# A minibinder against Hcp from Edaphobacter aggregans

Our starting design was an 84-residue minibinder that laid a helix and a strand against Hcp, a type VI secretion system secreted protein from Edaphobacter aggregans.

Target: MAVQIYATVTGAKQGAFKGEATQKGREKMLPVVGFSYGVIVPHDIASGQASGRRQHQPVVFSKEWGASSPQFYTAAYTNEVLTTVLFSFFSLDKTGVQQLSHTIKLTNASIASVKQSVALPQSGGPIIDSRELQEISLTFQKIDINIPNGSEAIDDWSAIT

Starting binder: GKYIIDENTTENFDLNGEEDEKLFKGLDPEVKKVFKEKLKEMLKQQLKIFRKVKKEKPSLLLLEVDATVDKENNLLIKGTQAHS

The two are predicted to dock like this:
Amino acid sequence: MAVQIYATVTGAKQGAFKGEATQKGREKMLPVVGFSYGVIVPHDIASGQASGRRQHQPVVFSKEWGASSPQFYTAAYTNEVLTTVLFSFFSLDKTGVQQLSHTIKLTNASIASVKQSVALPQSGGPIIDSRELQEISLTFQKIDINIPNGSEAIDDWSAIT
Amino acid sequence: GKYIIDENTTENFDLNGEEDEKLFKGLDPEVKKVFKEKLKEMLKQQLKIFRKVKKEKPSLLLLEVDATVDKENNLLIKGTQAHS
């Protein structure tokens, strides 16, 4: 699947996070190499009915180590609110041209964890090819999932405990 | 293993102790050497961040950096702060 994901991050104290992308027009964005999000709706097994509040899962994304990586640690260690985290998803259309497929926008996000990893190169490869990744887990007050010229889903999690 | 970074911590991370060797147990010697150097770099980065944050938020007491090697032989770190 040829999906490209970029993040644009703004912190309440640090402002716009440093961009890391090399593609023209995306220089202020962060290339994302892994992304996950989900919502859990608890149900009573005996009745099959919803039995509690929906539980939003943290958004988890991964990126390669870069100029913004110390900013994520600083935000984590200072409990800085990330006023906006915008994920932009690009895919190829029928003609092979890359188009914005949809966005996921988090409002007033907080860092739940920041992890860093160094992966071994594939067997037989030189160790110099090791990858250094950063994984960021975010909770948020509001999420807005938008398809340009299409449907939109918005949920505000500010009252969720 | 867990590594504590506080106001008394220096950049001289010596990763040759018994707990450090336990962390890298079973790794090829060349891989172990590379991971020790990478962990030193990561801990120095955390120390730099600690010092900067401590100036702005004096209540920060320490960072606890938990380093592990997973089943796929990836070196992982996670940082946690503690305040007064």

Every verdict on binding, like every structure, came from computation rather than measurement.

On the binder's second helix, Phe35 rested on target Leu120, Gln45 on target Trp65, and Ile49 on target Pro70, Tyr73 and Tyr77. Its third strand ran beside a target strand, with backbone hydrogen bonds from binder Leu75 to target Val118 and from binder Ile77 to target Gln116. All swaps were in the binder.

## The face of the helix

We began with Q46M and V53A, and predicted binding was far weaker. Binder Gln46 had packed against target Tyr73 and Tyr77, hydrogen-bonding to the latter, while Val53 had touched target Thr78. The mutant could not be placed reliably, and either swap might have been responsible.

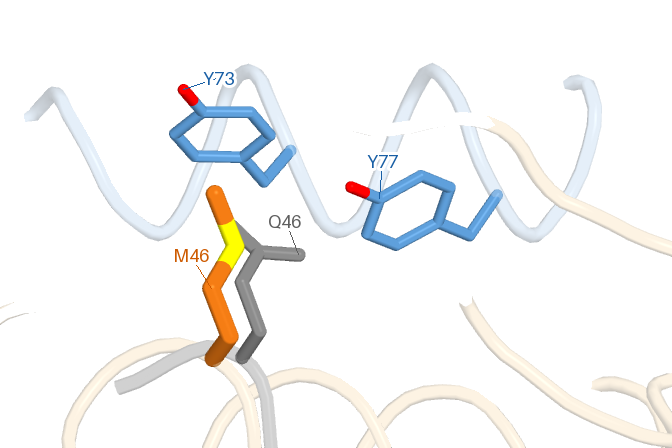
Q46M beside target Tyr73 and Tyr77, with the old side chain gray, the new one orange and target residues blue. The close-ups each come from a single predicted structure, whose polar contacts are dashed; the description keeps to bonds found in a majority of the models.

K38E, again on the starting design, brought a predicted loss. The lysine had only grazed target Glu132. The glutamate reached target Val118 but put a negative charge near Glu132, so repulsion probably outweighed the added packing.

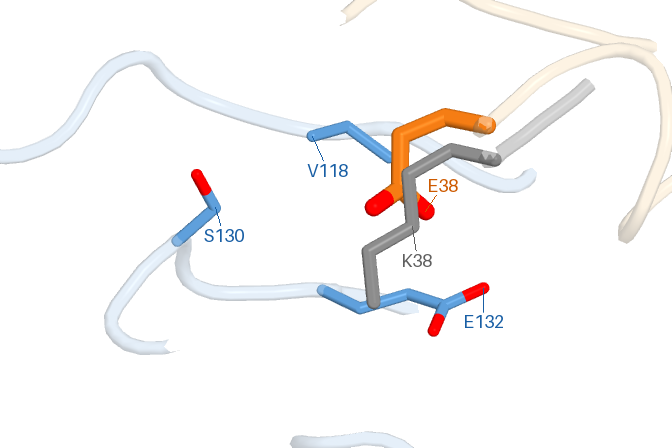
K38E with target Val118, Ser130 and Glu132.

Q45M with K78I left predicted binding about level. Binder position 45 kept target Trp65 and added Tyr73, while position 78 stayed against target Lys115. Greasier side chains brought no net benefit here, and the start remained the running best.

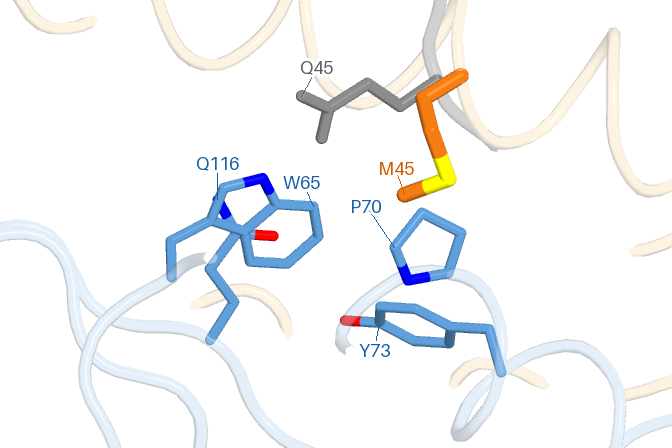
Q45M among target Trp65, Pro70, Tyr73 and Gln116.

## Along the paired strands

L76F with G79R gave a predicted gain and became the running best. Binder Phe76 lay against target Ser117, as the leucine had, and Arg79 found no steady partner where the glycine had brushed target Tyr77 and Val114. The benefit may have been indirect: although some packing was lost, binder Lys38 formed a salt bridge with target Glu132, and binder Thr80 a hydrogen bond to target Tyr77.

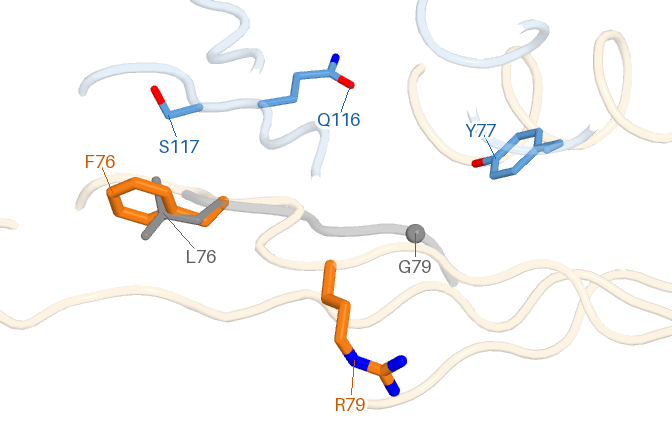
L76F and G79R near target Tyr77, Gln116 and Ser117.

On that background, F35L with I77E caused a large predicted loss, leaving no trustworthy pose. Binder Phe35 had covered target Leu120, and Ile77 had paired with target Gln116. Shrinking a hydrophobic contact or putting a charge into the paired strand could each have been costly.

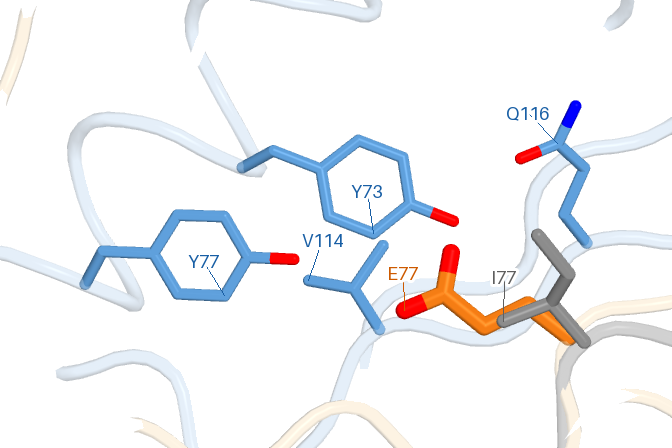
I77E laid onto the earlier pose, with target Tyr73, Tyr77, Val114 and Gln116.

Predicted binding was weaker with K78R. The lysine had skimmed target Lys115, and the arginine merely skimmed both it and Val114. Target Val118 traded packing with binder Leu75 for Met42, but these small changes offered no clear explanation.

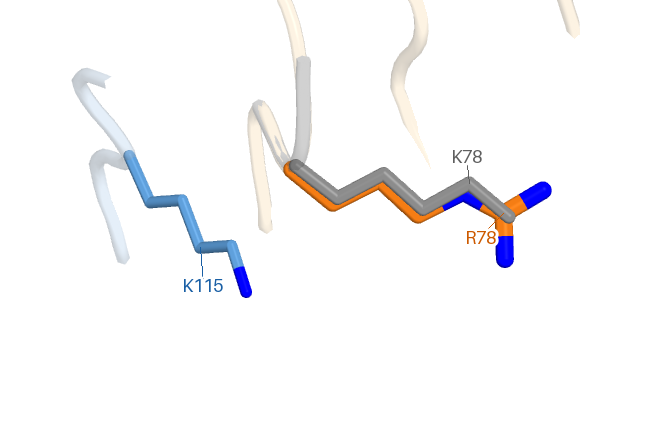
K78R next to target Lys115.

N73G with L75Q made predicted binding much weaker. Binder Asn73 had made a backbone hydrogen bond to target Leu120, and Leu75 had both bonded to and packed against target Val118. No dependable pose emerged; a flexible glycine and a polar glutamine may have loosened this end of the strand.

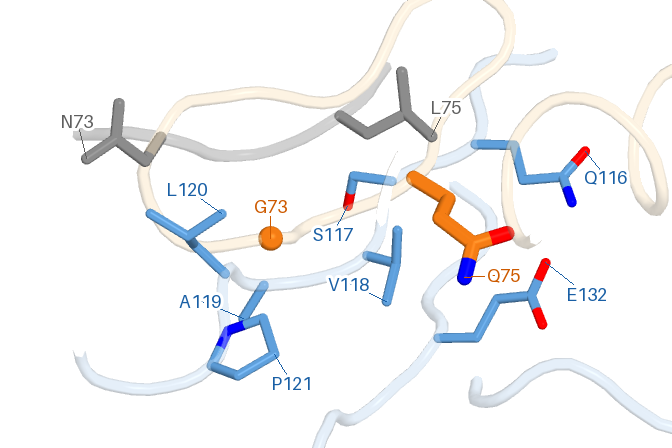
L75Q and N73G laid onto the earlier pose, along target Gln116 through Pro121 and Glu132.

I77T alone produced a predicted loss. Binder position 77 exchanged its backbone bond to target Gln116 for packing against Lys115. Binder Leu75 also let go of target Val118, although Asn74 gained a backbone bond to target Leu120. The smaller, more polar side chain apparently disturbed the pairing well beyond its own position.

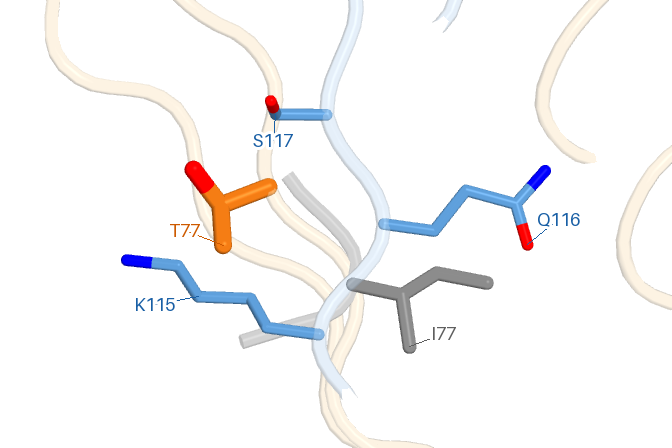
I77T with target Lys115, Gln116 and Ser117, the old binder laid onto the new pose.

E30K with K78I strengthened predicted binding, and both swaps joined the running best. Binder position 30, previously without a steady partner, reached target Ile127. Position 78 went from grazing target Lys115 to packing against Gln116 and bonding to its backbone.

Now follow the neighbors. Binder Asn74 bonded to target Leu120, and the bond to target Val118 passed from binder Leu75 to Phe76. The pairing seemed to have slid by one residue, perhaps helped by isoleucine's preference for strands. Still, K78I had brought no predicted gain alongside Q45M, so we could not credit it alone.

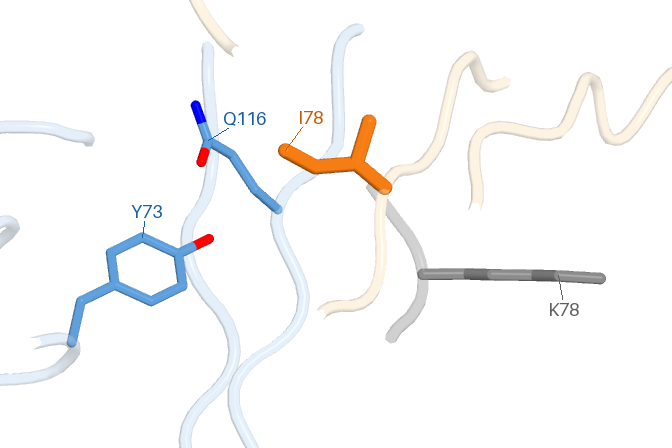
K78I with target Tyr73 and Gln116, the old binder laid onto the new pose.

## Around the target's aromatic patch and Val118

I49V with F76D led to a steep predicted loss and no credible placement. Binder Ile49 had nestled among target Pro70, Tyr73 and Tyr77, where valine might have fallen short. Aspartate, a poor strand former, might equally have upset the backbone bond from binder Phe76 to target Val118.

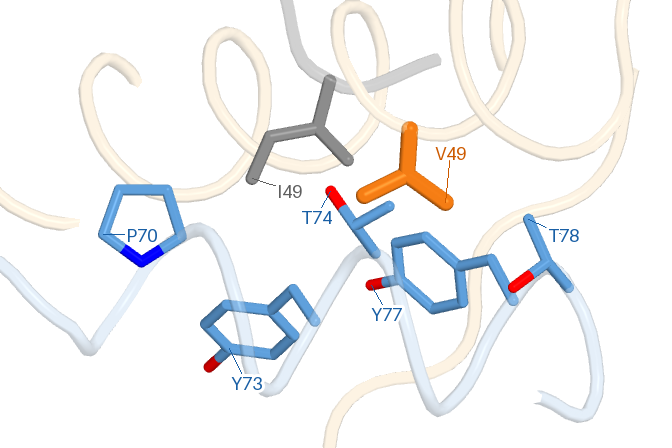
I49V laid onto the earlier pose, facing target Pro70, Tyr73, Thr74, Tyr77 and Thr78.

The mutant carrying F35W and R79E had weaker predicted binding. Binder Phe35 had spanned target Val118, Leu120 and Pro121; tryptophan kept only Leu120, suggesting a poorer fit. Binder Glu79 still touched target Lys115 and removed a pairing of like charges, but any benefit was evidently outweighed.

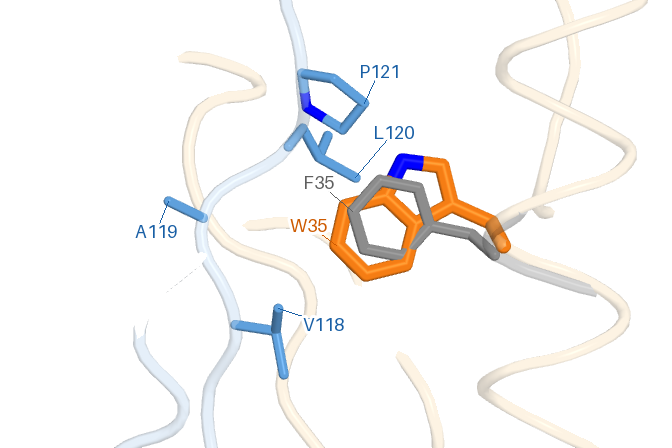
F35W against target Val118, Ala119, Leu120 and Pro121.

The reversal F76L made little difference to predicted binding, so Phe76 stayed. Leucine preserved the backbone bond to target Val118 and packed against that residue, while binder Phe35 lost touch with it. In this background, the ring at position 76 appeared dispensable.

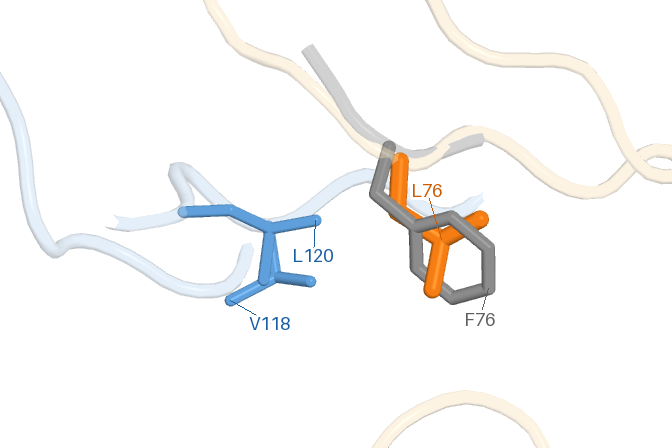
F76L beside target Val118 and Leu120.

Next door, L75F meant a predicted loss. Both side chains rested on target Ala119, but binder Phe35 lost target Val118. That contact had also vanished with F76L at no evident cost, so the contacts left this result unexplained.

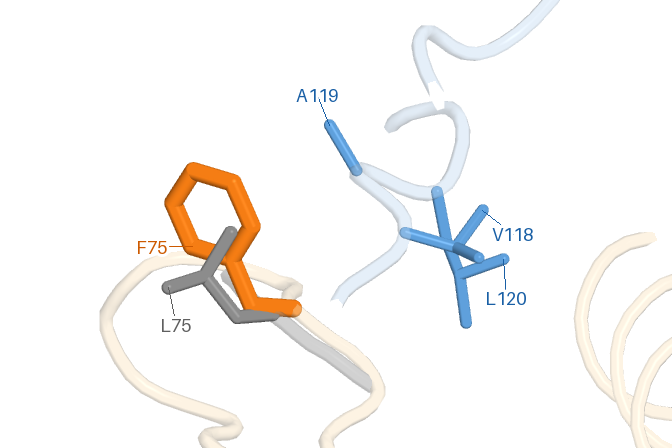
L75F beside target Val118, Ala119 and Leu120.

With Q45E, predicted binding grew stronger, and the swap was carried forward. Glutamate lay against target Trp65 just as glutamine had, while binder Lys30 lost target Ile127. The swap changed charge while keeping shape, so electrostatics may have helped, but no new contact showed how.

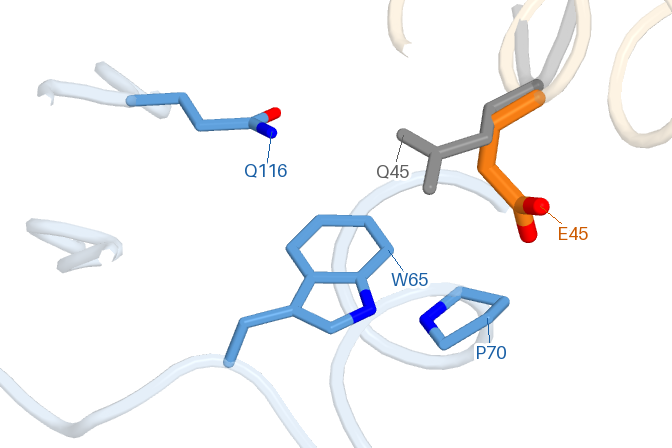
Q45E near target Trp65, Pro70 and Gln116.

L75V with I78L weakened predicted binding. Binder Val75 gave up target Ala119 and only brushed nearby residues. Binder Leu78 kept the backbone bond to target Gln116 but lost the packing. Both remained hydrophobic, so length or branching probably mattered at one or both sites.

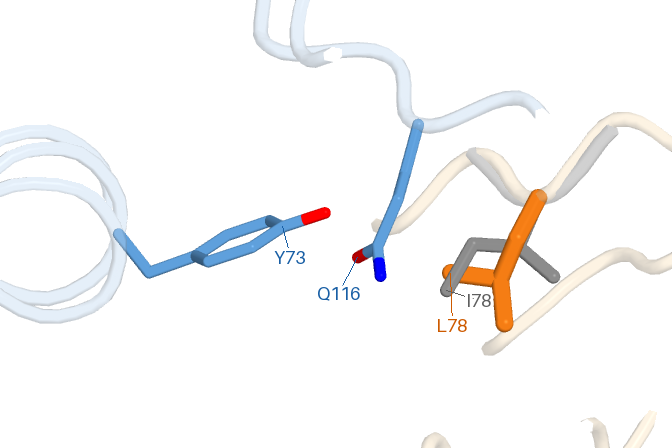
I78L with target Tyr73 and Gln116.

## The interface as a whole

The overall best carried E30K, Q45E, L76F, K78I and G79R. Its interface was confidently modelled, and its predicted binding was far stronger than the start's.

Final binder: GKYIIDENTTENFDLNGEEDEKLFKGLDPKVKKVFKEKLKEMLKEQLKIFRKVKKEKPSLLLLEVDATVDKENNLFIIRTQAHS

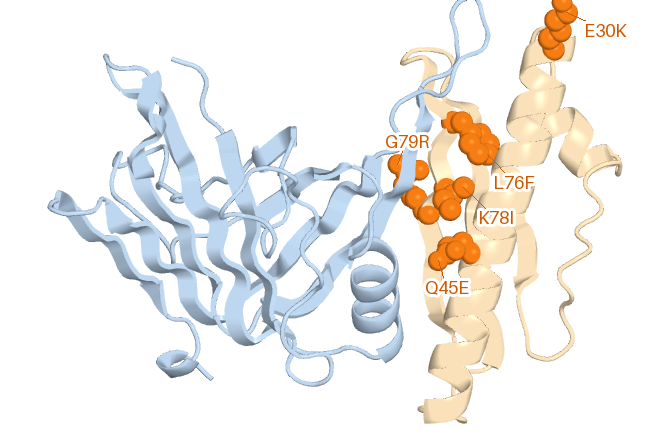
The final complex, with the target pale blue, the binder pale orange and side chains differing from the start as orange spheres.

So what did this target want? The predictions favored a strand whose positions 74, 76 and 78 bonded to the backbone of target Leu120, Val118 and Gln116. They favored leucine at binder position 75 and isoleucine at 77 and 78, and accepted phenylalanine or leucine at 76.

On the binder's helix, they favored Phe35 over target Leu120, Lys38 opposite target Glu132, and Glu45 against target Trp65. Binder Gln46, Ile49 and Val53 covered the patch around target Tyr77, although they and Phe35 were only changed in paired swaps.

The predictions argued against a negative charge facing target Glu132, against polar replacements at binder positions 75 to 77, and, more tentatively, against resizing the hydrophobic side chains at 35, 49 and 75.